Designing a minibinder against a PspA-associated domain

The target was a PspA-associated domain-containing protein from Actinomycetota, and the sequence used may represent a single domain of it.

Target sequence: MIVRISGEGQWELPDDALPEFNELDRQIESAVRAQDATGLGLALRELDARVRRQGVAIDDDDLRDSDLIIPGPDSSLQDVATMLASDDRPDGLFPG

The site included an acidic loop running from target Asp60 to Asp65, with Leu63 within it. It also took in Arg4 through Gln10, the strand residue Ile69, and a helical patch formed by Asp79, Thr82 and Met83. The binder was an 82-residue helical miniprotein that faced this surface with its second and third helices.

Starting binder: SYHFSPENFDKELTEVVKEVNEKFAEVKKEGKKEIKEKLEAEIKEIVREINKLLKEVKDIKDVLKLANFKKQLLKILEELEN

Structure prediction before any mutation:
Amino acid sequence: MIVRISGEGQWELPDDALPEFNELDRQIESAVRAQDATGLGLALRELDARVRRQGVAIDDDDLRDSDLIIPGPDSSLQDVATMLASDDRPDGLFPG
Amino acid sequence: SYHFSPENFDKELTEVVKEVNEKFAEVKKEGKKEIKEKLEAEIKEIVREINKLLKEVKDIKDVLKLANFKKQLLKILEELEN
């Protein structure tokens, strides 16, 4: 699975890592619903750190498309709300 | 060579993708290997520049637009290589 972090780059994650992100996905969605900027910031930084820790960075010369685009660690409530409101994301940031 | 800025990429990439589609239509009609290979190399250069710009752009709406341009170009590239 290839994940792009907005404004950062792309990482390749093993597919068996996906269930681990479901809790963070719920935390992010809940923080946006509650307009909890502090909680959102913490969840986004953990998401970024986990992707970088478990993933293999993909070079710019690697032309593969991303399977998923997620917000960067410094994204605002409004940015994340915009991303979640898109027609492509009925179940949050991650599939499943 | 291609250079896109965070401020101007939407207009510039819209025109570039239009030109790529016109060249793709010509490749399908005429089938010349040299024109096909040149177009493939051009698309790859554009996608590399989009990858670089995606590291600079922070606005999520702009990131999604850039990702969409990349997807359209990669689809054309796949069709050319088949």
């Amino acid at each position: 699975m290839i994940v792009r972090i907005s404004g950062e780059g792309q990482w390749e994650l093993p597919d068996d890592a996906l269930p681990e992100f479901n809790e963070l996905d719920r935390q992010i969605e809940s923080a946006v619903r509650a307009q909890d900027a502090t909680g959102l910031g913490l969840a986004l930084r953990e998401l970024d750190a986990r992707v970088r820790r478990q993933g293999v960075a993909i070079d710019d010369d690697d032309l593969r498309d991303s399977d998923l685009i997620i917000p960067g660690p410094d994204s605002s409530l409004q940015d994340v709300a915009t991303m979640l409101a898109s027609d492509d994301r009925p179940d949050g940031l991650f599939p499943g | 060579s291609y250079h896109f800025s965070p401020e101007n990429f939407d207009k510039e990439l819209t025109e570039v993708v239009k030109e790529v589609n016109e060249k793709f239509a010509e490749v399908k009609k005429e089938g010349k290997k040299e024109i096909k290979e040149k177009l493939e190399a051009e698309i790859k250069e554009i996608v590399r520049e989009i990858n670089k710009l995606l590291k600079e752009v922070k606005d999520i709406k702009d990131v999604l637009k850039l990702a969409n341009f990349k997807k359209q170009l990669l689809k054309i590239l796949e069709e050319l290589e088949n």

All structures and outcomes here were computed, and no affinity was measured. Each variant was made from the current lead, initially the starting binder, and compared with it. Substitutions always refer to the binder.

1. Asn51 to Pro came out far behind in the prediction and was dropped. In helix 2, the asparagine had hydrogen-bonded to target Arg4 and to the backbone of target Asp60 and Asp62. The variant could not be placed reliably on the target. Proline cannot make those bonds and tends to distort the middle of a helix, and either problem could have contributed.

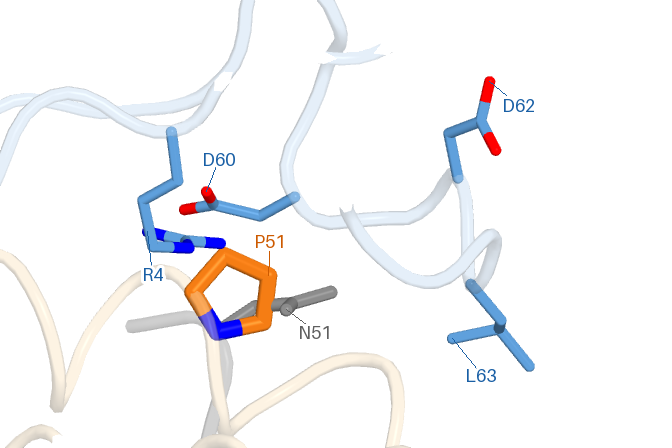
Asn51 to Pro, overlaid on the earlier pose near target Arg4, Asp60, Asp62 and Leu63, with the old side chain gray, the new one orange and target residues blue. Dashes in these pictures mark polar contacts in a single prediction; the discussion ignores those that don't recur across predictions.

2. Lys52 to Arg left predicted affinity about the same, and the lead stood. The lysine, in helix 2, had rested against target Asp60, whereas the arginine only grazed it. Both are positively charged, and the closer contact apparently mattered little.

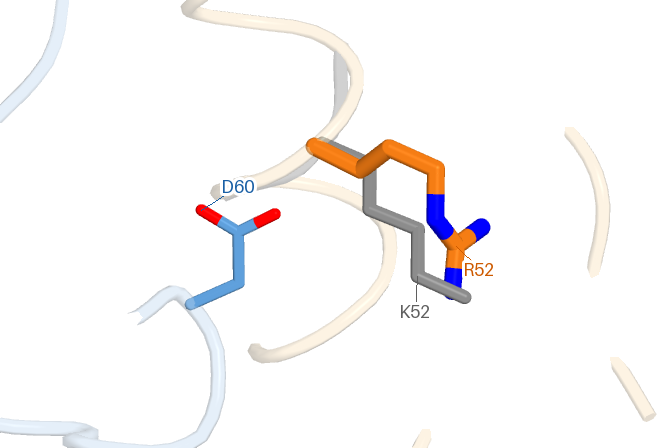
Lys52 to Arg beside target Asp60.

3. Ile60 to Pro was computed to be favorable, and this variant became the current lead. At the start of helix 3, proline lay against target Asp79, Thr82 and Met83, as isoleucine had. Nearby, binder Leu54 gained a backbone hydrogen bond to target Gly7, and binder Lys58 also met that glycine. Proline suits the first turn of a helix and may have settled the preceding loop against the target.

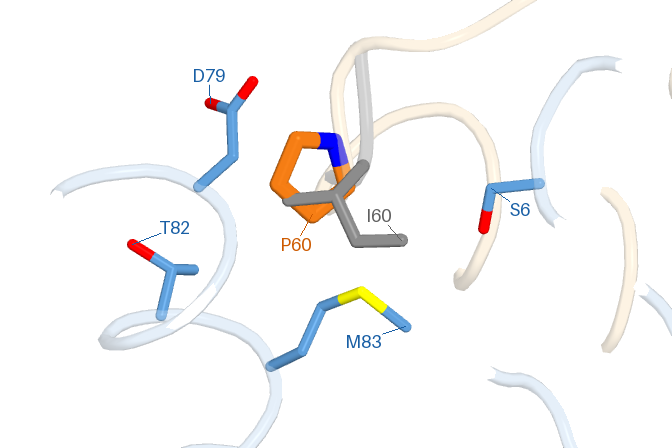
Ile60 to Pro with target Ser6, Asp79, Thr82 and Met83.

4. Val47 to Ile made little difference to the prediction and was not kept. Both side chains reached from helix 2 to target Leu63, and the variant added contact between binder Lys55 and target Asp60. The leucine seemed equally well served by either branched hydrophobic partner.

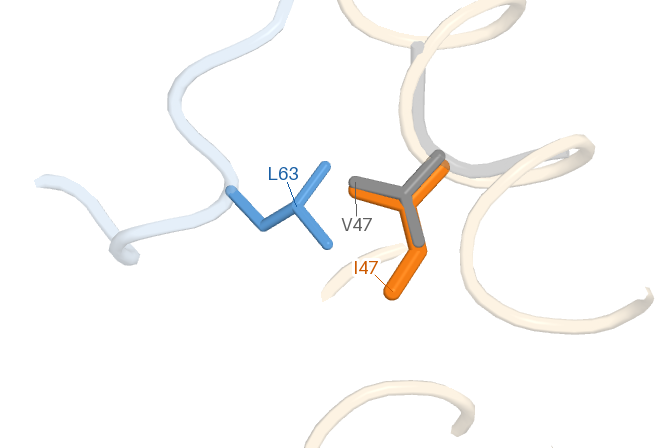
Val47 to Ile against target Leu63.

5. With Glu56 to Trp, predicted affinity held roughly level, so the lead was unchanged. Old and new residues alike only brushed target Gly7 from the end of helix 2, leaving the large ring without a surface to cover. Binder Leu74 lost contact with target Leu63 at no evident cost.

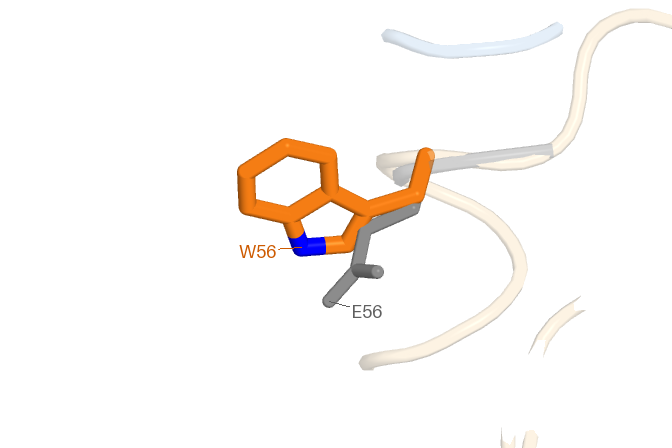
Glu56 to Trp, with no target residue near enough to draw.

6. Lys58 to Ile was computed to be about neutral and was set aside. This loop lysine had lain against target Gly7 and formed a salt bridge with target Asp74. Isoleucine kept only a faint touch on the glycine, suggesting that the salt bridge was dispensable, as exposed ion pairs often are.

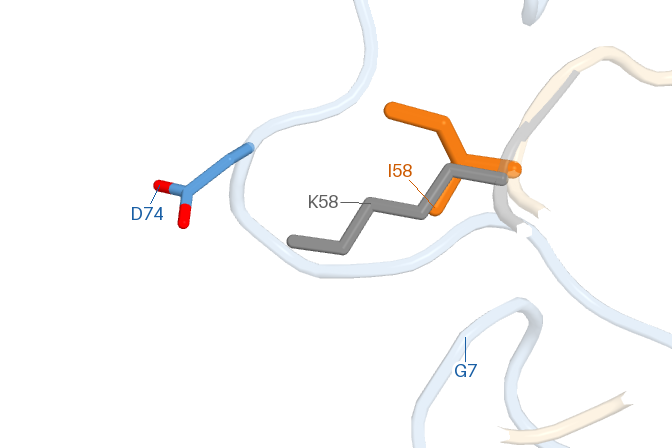
Lys58 to Ile near target Gly7 and Asp74.

7. Predicted affinity fell sharply with Asn51 to Ser, which was discarded. Serine scarcely reached target Arg4 and made none of the asparagine's hydrogen bonds. Binder Arg48 also lost its packing on target Asp61, and binder Lys70 its hydrogen bond to target Gln10. Polarity alone was evidently insufficient, probably because the amide's reach and paired donor and acceptor were needed to bridge Arg4 and the acidic loop.

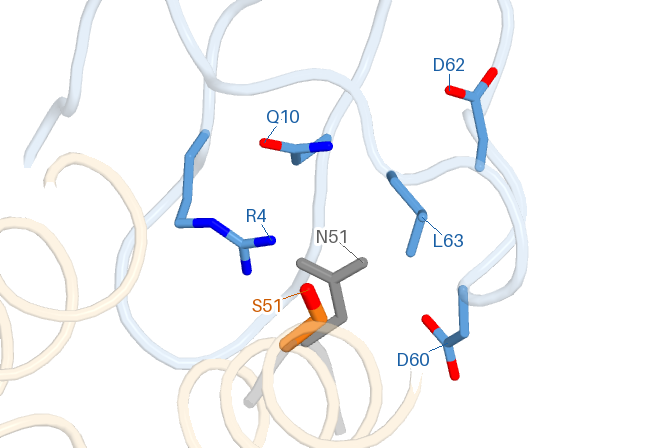
Asn51 to Ser among target Arg4, Gln10, Asp60, Asp62 and Leu63.

8. Val57 to Ala together with Pro60 to Lys came out far behind in the prediction, and neither was kept. The loop valine had made a backbone hydrogen bond to target Gly7, while the proline had covered target Asp79, Thr82 and Met83. No dependable binding pose emerged. A smaller residue may have loosened the loop, or a flexible, charged one may have fitted the helical patch poorly; the effects could not be separated.

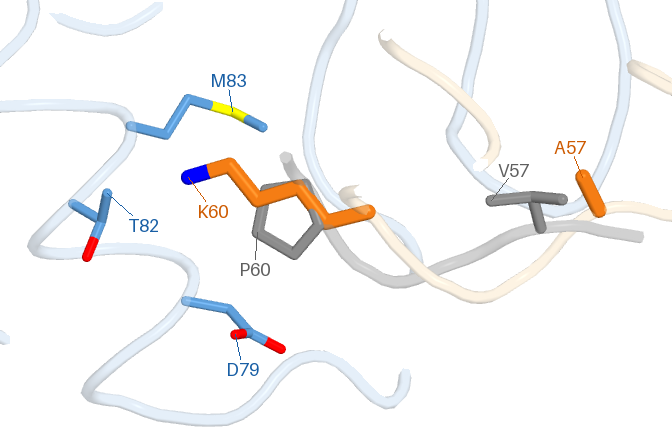
Pro60 to Lys and Val57 to Ala, with target Asp79, Thr82 and Met83.

9. Val63 to Gln with Lys70 to Tyr, both in helix 3, was computed to be strongly unfavorable and was dropped. The valine had sat against target Ile69. The lysine had hydrogen-bonded to target Gln10 and the backbone of target Arg64, despite the like charge of target Arg4 nearby. The variant's placement was too uncertain to read contacts from. A polar group at a hydrophobic contact and a bulky ring in a polar site were both plausible causes.

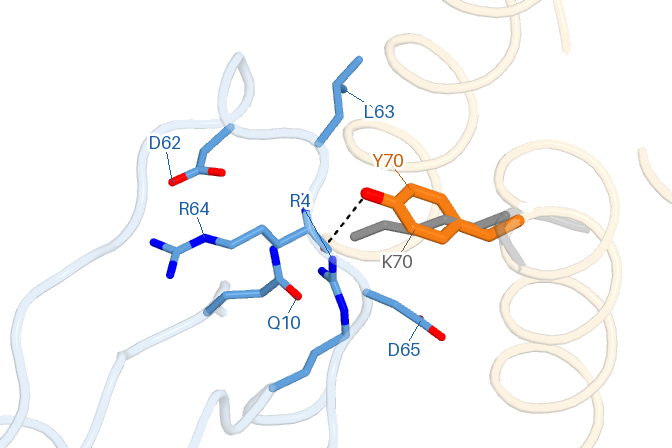
Lys70 to Tyr near target Arg4, Gln10, Asp62, Leu63, Arg64 and Asp65.

10. Lys70 to His lowered predicted affinity, and the lead kept its lysine. Histidine lost the hydrogen bonds to target Gln10 and the Arg64 backbone, only skimming target Arg4 and Leu63 through Asp65. Lysine's long, flexible reach to those acceptors seemed to outweigh any repulsion from Arg4.

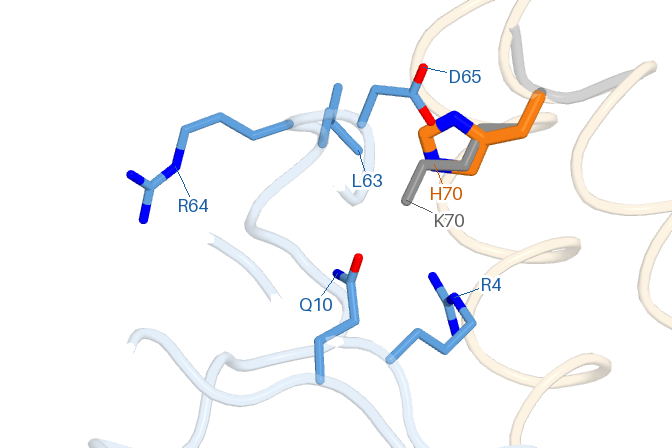
Lys70 to His with target Arg4, Gln10, Leu63, Arg64 and Asp65.

11. Lys52 to Arg combined with Leu64 to Phe came out ahead in the prediction, and both passed into the new lead. In helix 3, the leucine had barely reached target Ser86 and Asp87, whereas phenylalanine packed against target Met83 and Ser86. Arg52 again only grazed target Asp60. Since that substitution had been neutral alone, the gain probably came from the aromatic ring, a good partner for methionine.

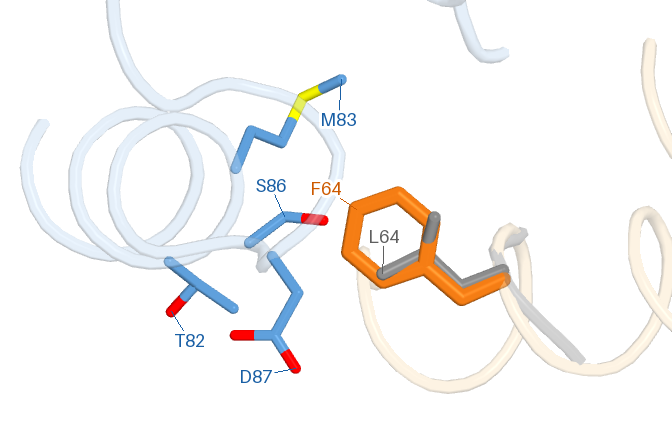
Leu64 to Phe beside target Thr82, Met83, Ser86 and Asp87.

12. Predicted affinity fell when Lys44 to Phe was paired with Val63 to Met, and neither was retained. In helix 2, Phe44 kept the lysine's contact with target Leu63 and added target Asp61, while Met63 met target Ile69 as valine had. Binder Arg48 gained contact with target Asp60 and binder Lys58 a salt bridge to target Glu8, but binder Leu74 left target Leu63. These contacts did not clearly explain the decline.

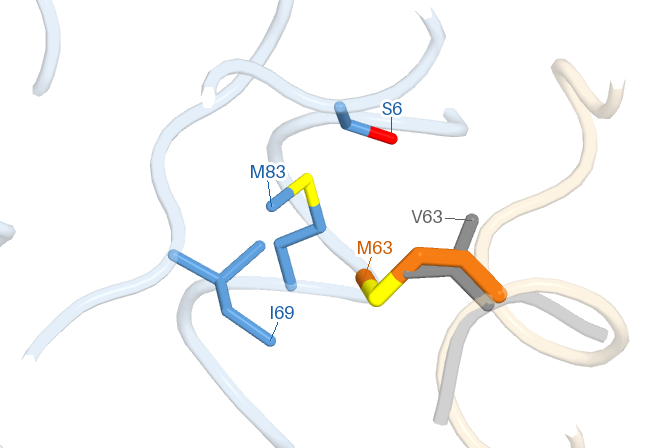
Val63 to Met with target Ser6, Ile69 and Met83.

13. Asn8 to Gly plus Lys11 to Glu left the prediction essentially unmoved, and the lead stayed. These positions, in an early loop and helix 1, had no lasting contact with the target before or after.

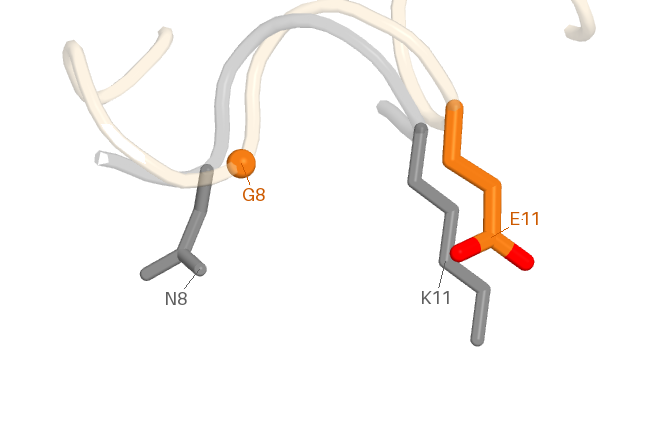
Asn8 to Gly and Lys11 to Glu, with no target residue within drawing range.

14. Glu15 to Lys and Glu37 to Lys together were computed to be about neutral and were not adopted. Neither position, in helices 1 and 2 respectively, engaged the target with either side chain. Positive charge added away from the interface seemed to offer nothing, even against an acidic target.

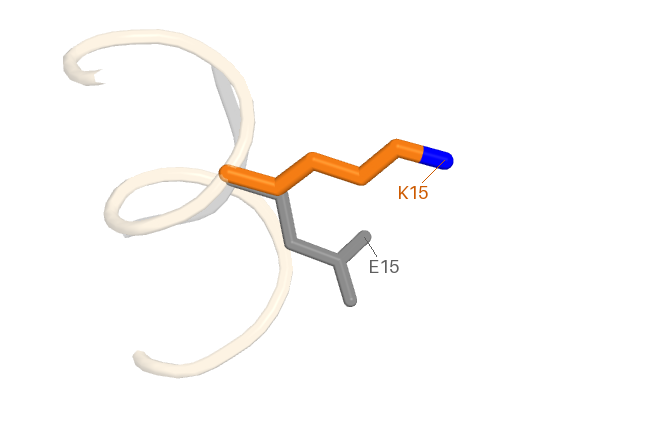
Glu15 to Lys, with no target residue close enough to show.

15. Asn51 to Arg with Lys55 to Asn cut predicted affinity steeply and was rejected. Arg51 hydrogen-bonded to the target backbone at Ile58, Asp59, Asp60 and Asp62, but replaced the bond to target Arg4 with a close like charge. In helix 2, Asn55 bonded to Arg4 instead and still touched target Glu8, giving up the lysine's contact with target Gly9 and salt bridge to target Asp60. Binder Arg48 lost target Asp61, and binder Lys70 its bond to the target Arg64 backbone. The new bonds apparently could not repay these disruptions, though neither substitution was tested alone.

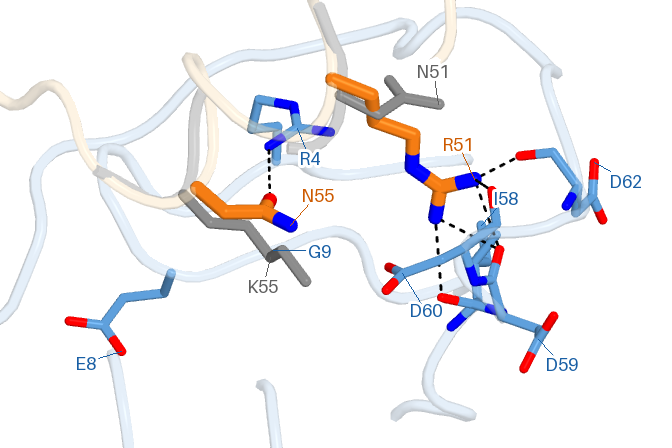
Asn51 to Arg and Lys55 to Asn among target Arg4, Glu8, Gly9, Ile58, Asp59, Asp60 and Asp62.

16. Arg48 to Tyr alongside Phe64 to Leu came out behind in the prediction, leaving the lead in place. In helix 2, tyrosine lay against target Asp60 and Asp61 but lacked the arginine's salt bridge to Asp61. Leu64 no longer held target Met83 and Ser86. Undoing the likely source of the earlier gain could account for the drop, so the cost of Tyr48 remained uncertain.

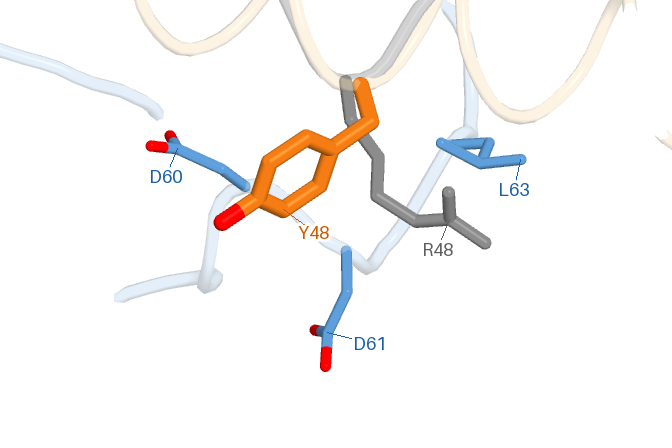
Arg48 to Tyr near target Asp60, Asp61 and Leu63.

17. Lys58 to Leu with Pro60 to Glu was computed to be highly unfavorable and was not kept. Leu58 lost the salt bridge to target Asp74. Glu60 hydrogen-bonded to target Ser6 and still touched target Asp79, but left target Thr82 and Met83, while binder Phe64 lost target Ser86. Because isoleucine had been tolerated at position 58, the likelier cause was glutamate, which gave up nonpolar packing and set a negative charge beside an aspartate.

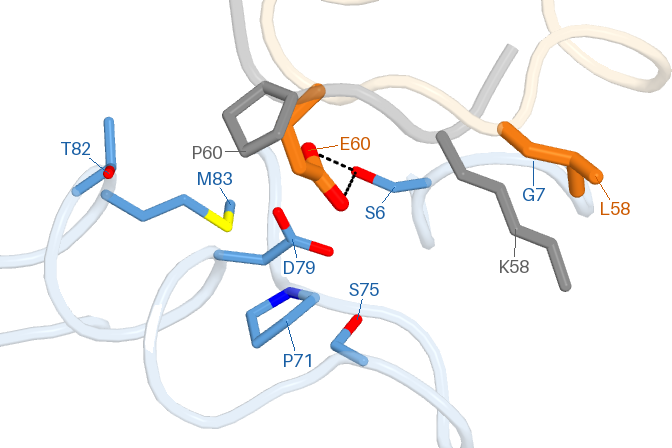
Pro60 to Glu and Lys58 to Leu, with target Ser6, Gly7, Pro71, Ser75, Asp79, Thr82 and Met83.

The best design overall was variant 11, carrying Lys52 to Arg, Ile60 to Pro and Leu64 to Phe. Its predicted affinity exceeded that of the starting binder, and its interface was modelled with confidence.

Final binder: SYHFSPENFDKELTEVVKEVNEKFAEVKKEGKKEIKEKLEAEIKEIVREINRLLKEVKDPKDVFKLANFKKQLLKILEELEN

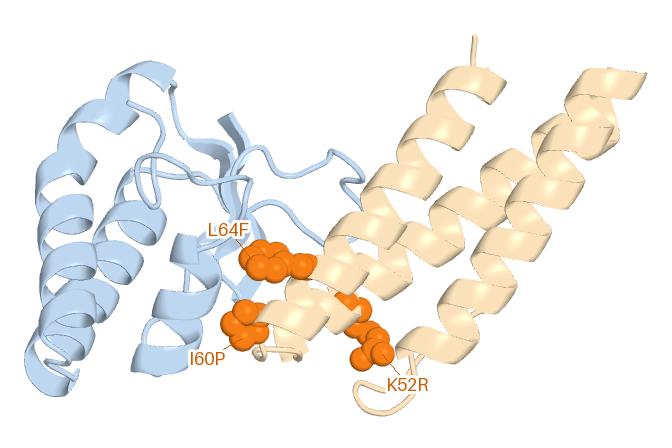
The final complex, with the target pale blue, the binder pale orange and side chains that differ from the start as orange spheres.

The predictions favored a binder with precise polar contacts along the target's acidic loop and nonpolar cover over its helical patch. On the polar side, they favored binder Asn51 bridging target Arg4 and the loop backbone, and binder Lys70 reaching target Gln10 and the Arg64 backbone. Every variant that replaced either one fell behind. Binder Arg48, Lys55 and Lys71 paired with target Asp61, Asp60 and Asp65 respectively, though their individual worth was not established.

On the nonpolar side, the predictions favored a compact proline at binder position 60 and an aromatic ring at 64, both against target Met83. Valine at 63 served target Ile69, and valine or isoleucine at 47 served target Leu63. They argued against proline or a short side chain at 51 and histidine at 70. Less certainly, because the substitutions came in pairs, they also argued against arginine at 51, charge at 60, and larger or polar residues at 63. Substitutions at 52, 56 and 58, or away from the interface, offered no computed advantage of their own.